The surface this binder covered was mostly one long helix, where greasy leucine, alanine and valine side chains lay among positively charged arginines, together with a short stretch near the start of the chain. It belonged to the signal recognition particle SRP54 helical bundle domain-containing protein from Sandaracinus sp.

The target sequence: MKGRLVKVFGAERGGKVFEEVLGKLGLAELADPDDEMRFADELIGGGGLMEAIGRSLRVRALLRGAKG

The starting design, a 93-residue minibinder: SEEFEMTEEEEVKALKELLKLAKELRKKVKKLRKKHPVGALDIFLEMLDSLIKKGKKQEVKAKHIQEIMNDIEKAAEIIEKHIEELEKEAAAQ

Predicted structure:
Amino acid sequence: MKGRLVKVFGAERGGKVFEEVLGKLGLAELADPDDEMRFADELIGGGGLMEAIGRSLRVRALLRGAKG
Amino acid sequence: SEEFEMTEEEEVKALKELLKLAKELRKKVKKLRKKHPVGALDIFLEMLDSLIKKGKKQEVKAKHIQEIMNDIEKAAEIIEKHIEELEKEAAAQ
Repeated sequence: MKGRLVKVFGAERGGKVFEEVLGKLGLAELADPDDEMRFADELIGGGGLMEAIGRSLRVRALLRGAKG
Repeated sequence: SEEFEMTEEEEVKALKELLKLAKELRKKVKKLRKKHPVGALDIFLEMLDSLIKKGKKQEVKAKHIQEIMNDIEKAAEIIEKHIEELEKEAAAQ
């Protein structure tokens, strides 16, 4: 996930978004598909390209067994 | 998805209909990828292939297939609009 944000928004801004959303959710990492769902929902709320990234992550989480 | 759980028979019927629609969405994304050959659309095609395989094996619920398809369609639309805006800006220079 961090890599997609870095690719779209650059290393500094993409990394900052990644850490800020993890911090907001109280997560150290995104290992659990349900935590990936929570992270994705935050990105979707951001709109624009952030929403596109978030929807892609949500799809991945659902395919990996997130309960929704 | 409805607030009541579906029976197994209803689930199988819904899965078959949604898989038909997933194959049609895959064709739409494939056409968009041909017009705009970007890596994000390759990823969406891989996700749709995985979805169709898992759906055939009943390893994913019908409600999740519908959510996945909606997410892919909306994300692909956003990417298409973004690319077309960049192309318009480049052409205007």

At the outset, the binder's second helix rested on the target's Val59, Arg60 and Leu63, while its third ran along the target from Leu49 to Leu63. Each mutant carried one swap and was compared with the baseline, the best design up to that point. All structures and outcomes here were computed, with a prediction rather than an assay behind each verdict.

The first mutant, I78T, replaced a third-helix isoleucine that lay against the target's Leu49, Glu51 and Ala52. The predicted outcome for target engagement was a large loss. No reliable bound arrangement emerged, so there were no new contacts to read. Threonine is smaller and more polar, and may have covered this largely greasy patch poorly.

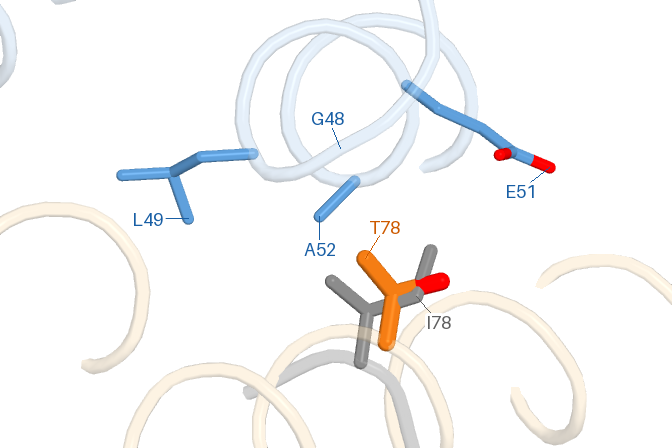
I78T beside the target's Gly48, Leu49, Glu51 and Ala52, with the old side chain gray, the new one orange and target residues blue. In every panel, a dashed line is a polar contact in that particular model; a bond that most other predictions lack is treated as absent in the text.

S50L changed a second-helix serine that only grazed the target's Leu63. This mutant was predicted to bind far more tightly, and it became the baseline. Leu50 settled against Leu63, probably burying greasy surface that serine had left open. Contacts shifted elsewhere too: the binder's Ala40, Ile43 and Met47 picked up the target's Leu49, Ile53 and Ser56, respectively. Binder Ile68 left target Leu62, and the positive charge of binder Lys74 no longer sat close to target Arg55. Some of the gain may have come from this wider reseating.

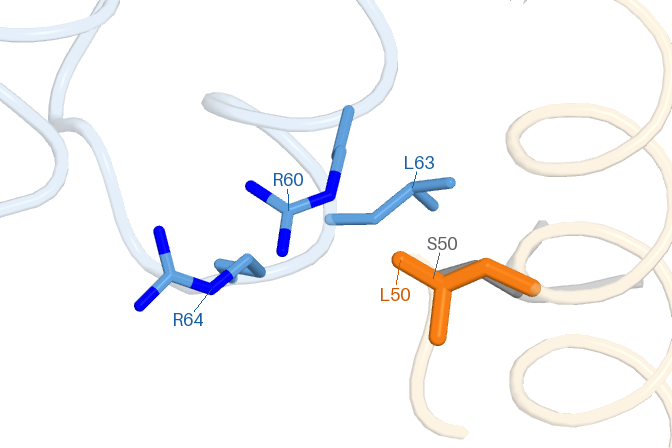
S50L with the target's Arg60, Leu63 and Arg64, the old binder overlaid on the new pose.

L50W exchanged that new leucine, resting on target Leu63, for tryptophan. According to the model, the swap probably lowered affinity, so Leu50 stayed. The big ring reached the target's Arg60 and Arg64 as well as Leu63, but binder Ile79 lost target Ala52, and the charges of binder Lys74 and target Arg55 drew close again. The extra bulk may have nudged the binder out of its better seat.

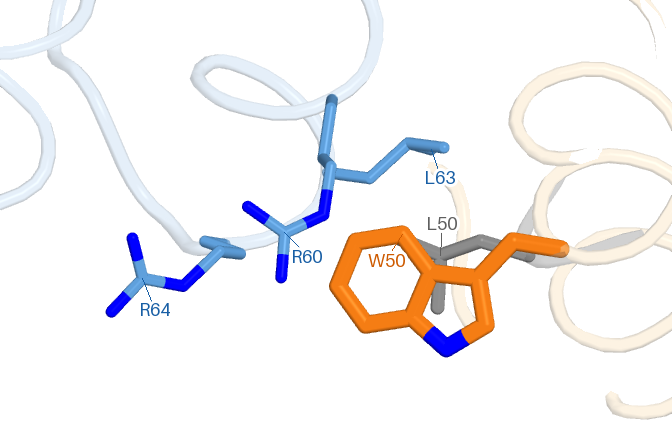
L50W with the target's Arg60, Leu63 and Arg64.

K74M took the charge off a third-helix position that leaned on the target's Arg55. The swap seemed to do nothing for predicted binding and was not kept. Methionine leaned on the same arginine, suggesting that a long, flexible side chain could serve here with or without a charge.

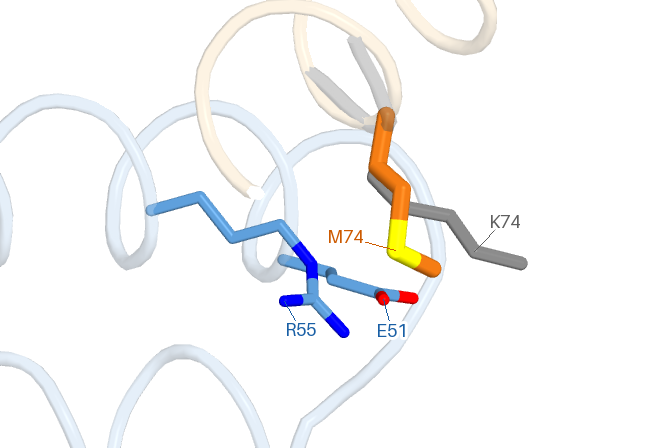
K74M with the target's Glu51 and Arg55.

K54R put arginine in place of a second-helix lysine that touched target Leu63. It yielded a binder expected to grip about as firmly as the baseline, and lysine stayed. Arginine traded the packing contact for a hydrogen bond to the backbone of Leu63, perhaps a roughly even exchange.

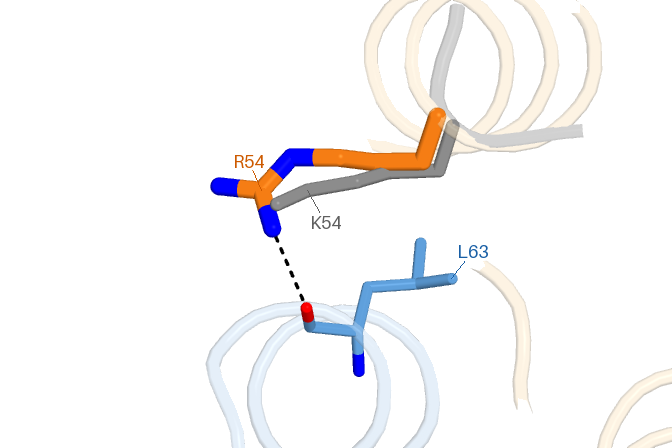
K54R with the target's Leu63.

A75E introduced a longer, acidic side chain where a third-helix alanine met the target's Ala52. The computed outcome was essentially no change, and the baseline stood. Glu75 kept that contact and reached target Ser56, hydrogen bonding to its side chain and backbone. Meanwhile, binder Ala40 and Ile79 lost their contacts with target Leu49 and Ala52, respectively, which may have offset the new bonds.

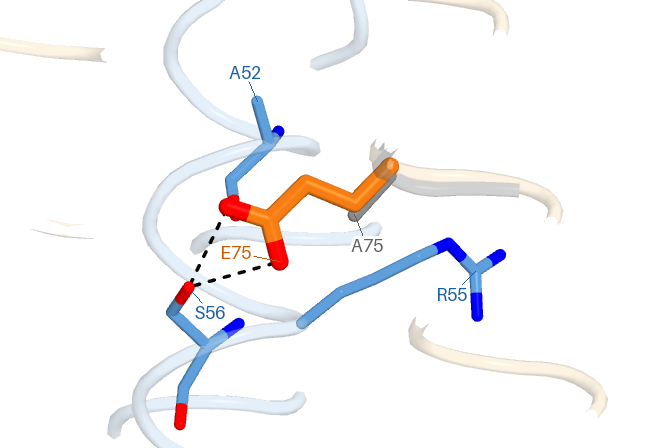
A75E with the target's Ala52, Arg55 and Ser56.

L51E placed a negative charge at a second-helix position where leucine touched target Leu63. In the prediction, this mutant bound much like the baseline, and it was set aside. Glutamate still lay against Leu63, while binder Leu50 gained target Arg60 and binder Ile68 regained target Leu62. The carbon stem of glutamate may have supplied all the packing this position needed.

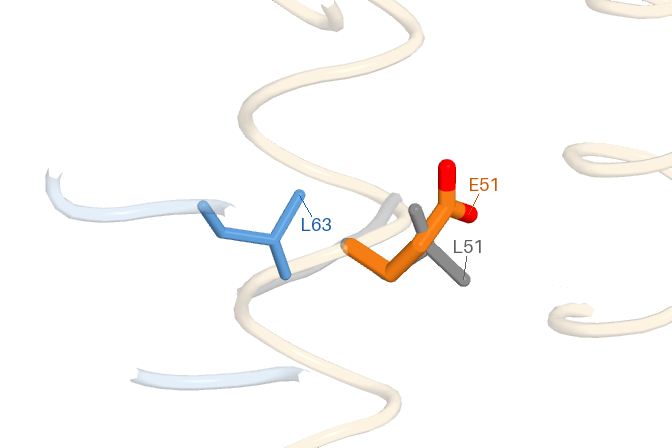
L51E with the target's Leu63.

I43V shortened a second-helix isoleucine that contacted the target's Arg4, Ile53 and Leu57. By the model's account, it probably raised affinity, and it joined S50L in the baseline. Valine kept Arg4 and Ile53 but let go of Leu57, and binder Asp42 lost its salt bridge to target Lys7. Those losses did not explain the gain, though the smaller side chain may have fitted with less strain.

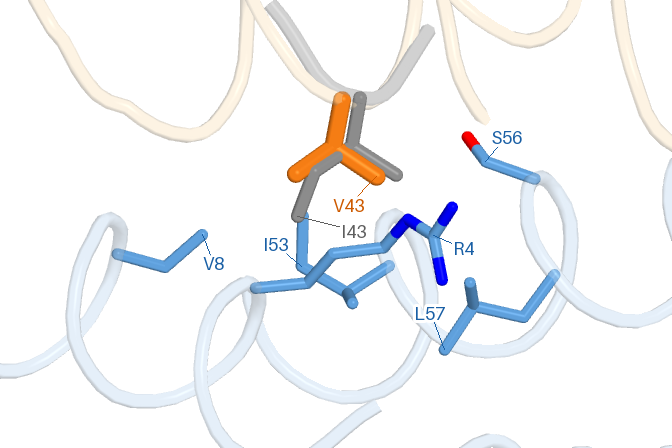
I43V with the target's Arg4, Val8, Ile53, Ser56 and Leu57.

R26Q neutralized a first-helix arginine that had no lasting contact with the target. The swap appeared to leave predicted binding where it was, so it was dropped. Glutamine made no lasting contact either, and the position was probably too remote to matter.

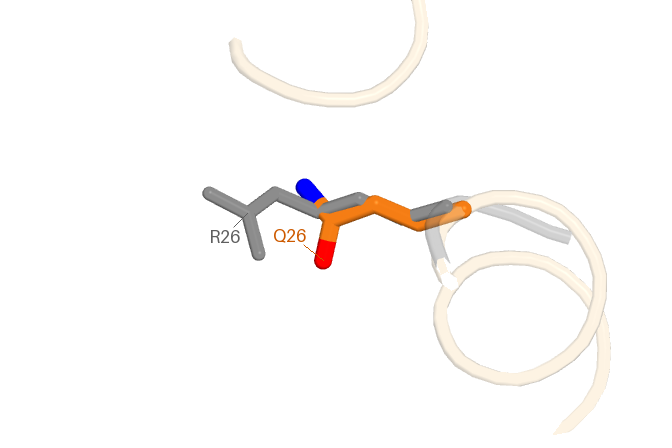
R26Q, with no target residue near enough to draw.

I68L changed the branching of a third-helix side chain that rested on target Val59. The resulting binder was modelled as holding on about as firmly as the baseline, and isoleucine stayed. Leucine touched target Leu62 as well as Val59, and binder Leu50 reached target Arg60. Apparently these added contacts were worth little.

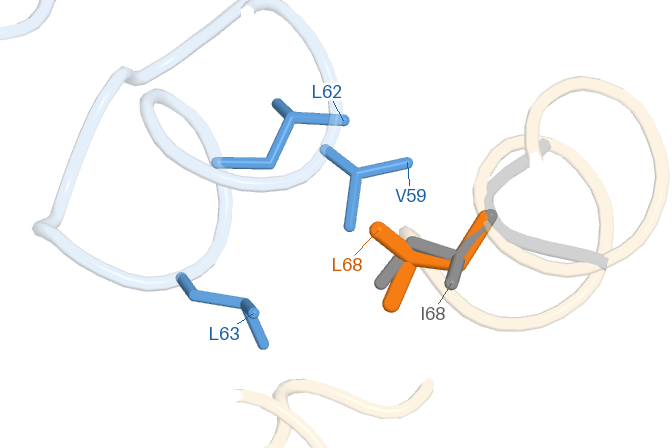
I68L with the target's Val59, Leu62 and Leu63.

G39L added a greasy side chain where a second-helix glycine lightly brushed the target's Lys7 and Val8. The outcome for predicted engagement was a loss, and glycine was retained. Leu39 pressed on the target's Arg4, Leu5, Val8 and Ile53, while nearby binder Val43 gave up target Arg4 and picked up Leu57. Binder Ile78 also gained target Leu49. Despite the wider contact, leucine may have acted as a wedge where the two proteins needed to sit close.

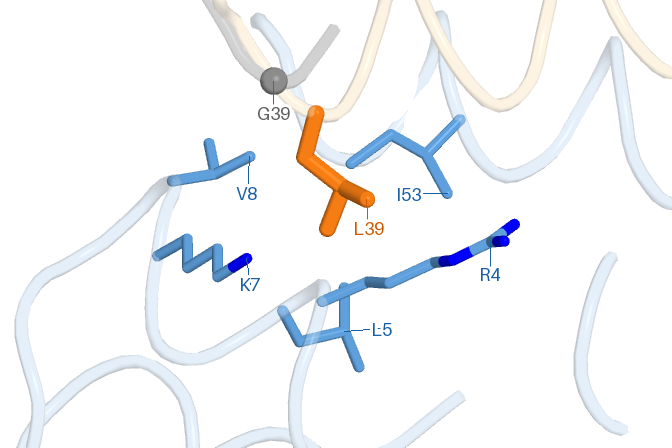
G39L with the target's Arg4, Leu5, Lys7, Val8 and Ile53.

P37D replaced a loop proline that had no regular partner on the target. This mutant was expected to bind much as the baseline did and was not carried forward. Aspartate found no partner either, so the change in charge and flexibility probably had little bearing on the interface.

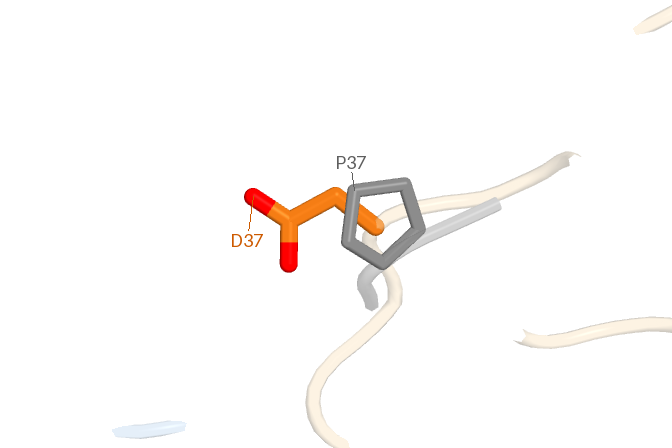
P37D, with no target residue close enough to show.

I79R put a long, charged side chain in place of a third-helix isoleucine that sat on target Ala52. The model indicated that it probably cut affinity sharply, and the baseline held. Arginine still touched Ala52 and made hydrogen bonds to that residue's backbone and to target Ser56. A likely explanation is that these bonds could not repay the cost of pulling a positive charge out of water and into a greasy spot on an arginine-rich helix.

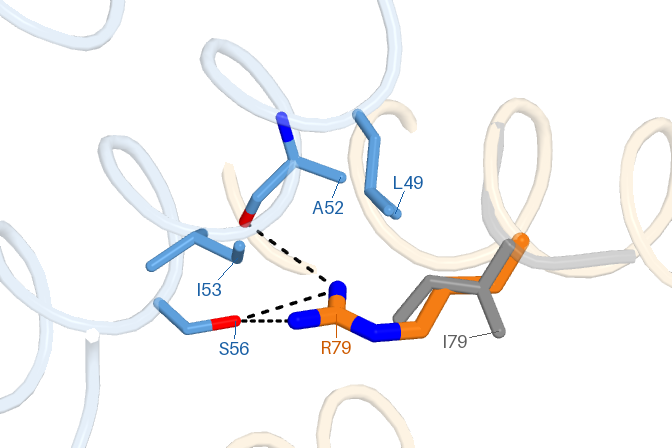
I79R with the target's Leu49, Ala52, Ile53 and Ser56.

D71W replaced a third-helix aspartate that lay against the target's Arg55 and Val59 and formed salt bridges with Arg55 and Arg58. The swap seemed to hurt predicted binding badly, so aspartate stayed. Tryptophan touched all those residues plus target Ile44, and binder Ile72 gained target Val59, but the salt bridges were gone. Extra packing apparently could not replace the charge pairing, although the ring's bulk may also have contributed.

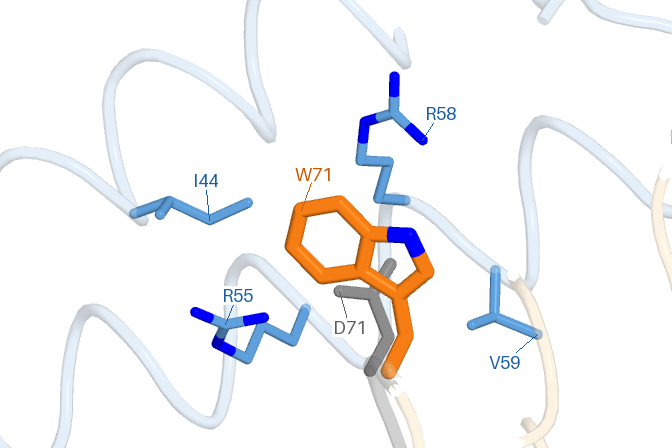
D71W with the target's Ile44, Arg55, Arg58 and Val59.

Q66F installed an aromatic ring at a third-helix position where glutamine made no consistent target contact. It gave a binder with about the same computed grip as the baseline and was left behind. Phenylalanine also stayed clear of the target, presumably leaving it nothing there to bury.

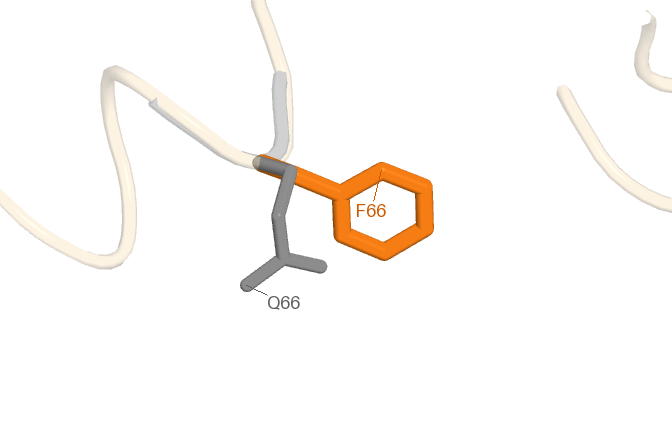
Q66F, with no target residue within drawing range.

I68S returned to the binder isoleucine on target Val59, this time making it small and polar. The predicted outcome was no real change, and isoleucine again stayed. Serine still touched Val59. With both leucine and serine tolerated, this position seemed to depend little on side-chain size or greasiness.

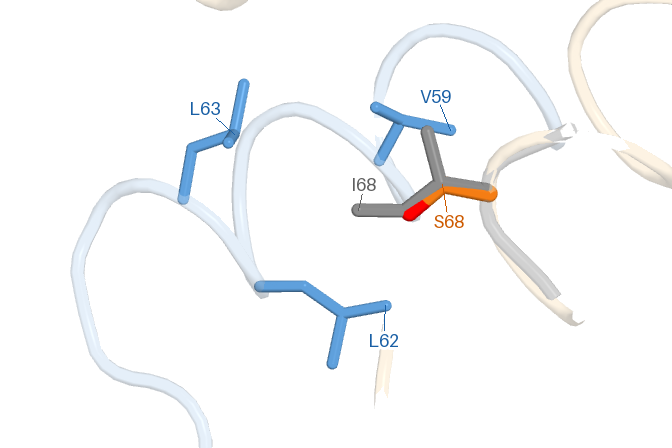
I68S with the target's Val59, Leu62 and Leu63.

V60I lengthened a loop valine in the binder that only skimmed target Leu63. This mutant was predicted to bind about as tightly as the baseline and was not adopted. Isoleucine made fuller contact with Leu63, but the binder's Leu50, Leu51 and Lys54 already lay against that residue, perhaps leaving little to gain.

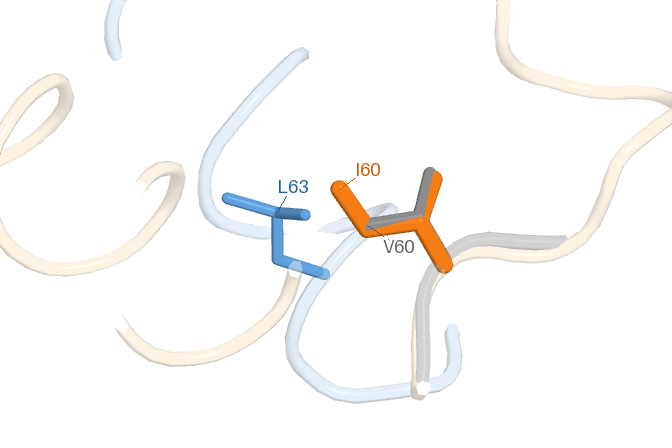
V60I with the target's Leu63.

The best design overall carried S50L and I43V. It was predicted to bind far better than the starting design, and its interface was modelled with confidence.

The final sequence: SEEFEMTEEEEVKALKELLKLAKELRKKVKKLRKKHPVGALDVFLEMLDLLIKKGKKQEVKAKHIQEIMNDIEKAAEIIEKHIEELEKEAAAQ

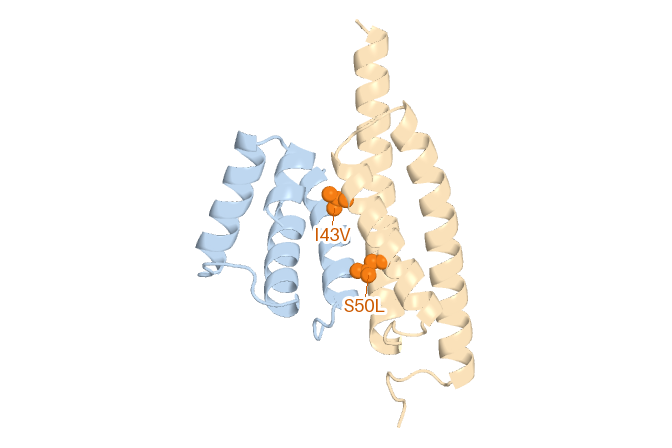
The whole final complex, with the target pale blue, the binder pale orange and the side chains changed by S50L and I43V as orange spheres.

Taken together, the predictions favored a binder that covered the greasy patches at both ends of the target's long helix and offered negative charge to the arginines between them. At target Leu63, binder position 50 did best with a medium-sized hydrophobic side chain, leucine beating both serine and tryptophan. Around target Ala52, the isoleucines at binder positions 78 and 79 were strongly preferred to threonine and arginine, respectively. In the middle, binder Asp71 paired with target Arg55 and Arg58. The final model also had salt bridges from binder Glu67 to target Arg58 and from binder Glu46 to target Arg4, though neither was tested by a swap. Facing the start of the target chain, smaller residues were favored: valine at binder position 43 and glycine at 39.

Binder positions 51, 54, 60, 68, 74 and 75 tolerated the swaps tried, as did 26, 37 and 66 away from the interface. The predictions argued against polar or positively charged replacements at 78 and 79, trading the acid at 71 for a large ring, and adding bulk at 39 or going as large as tryptophan at 50. On this target, they favored side chains of matching size and charge over ones that simply touched more of the surface.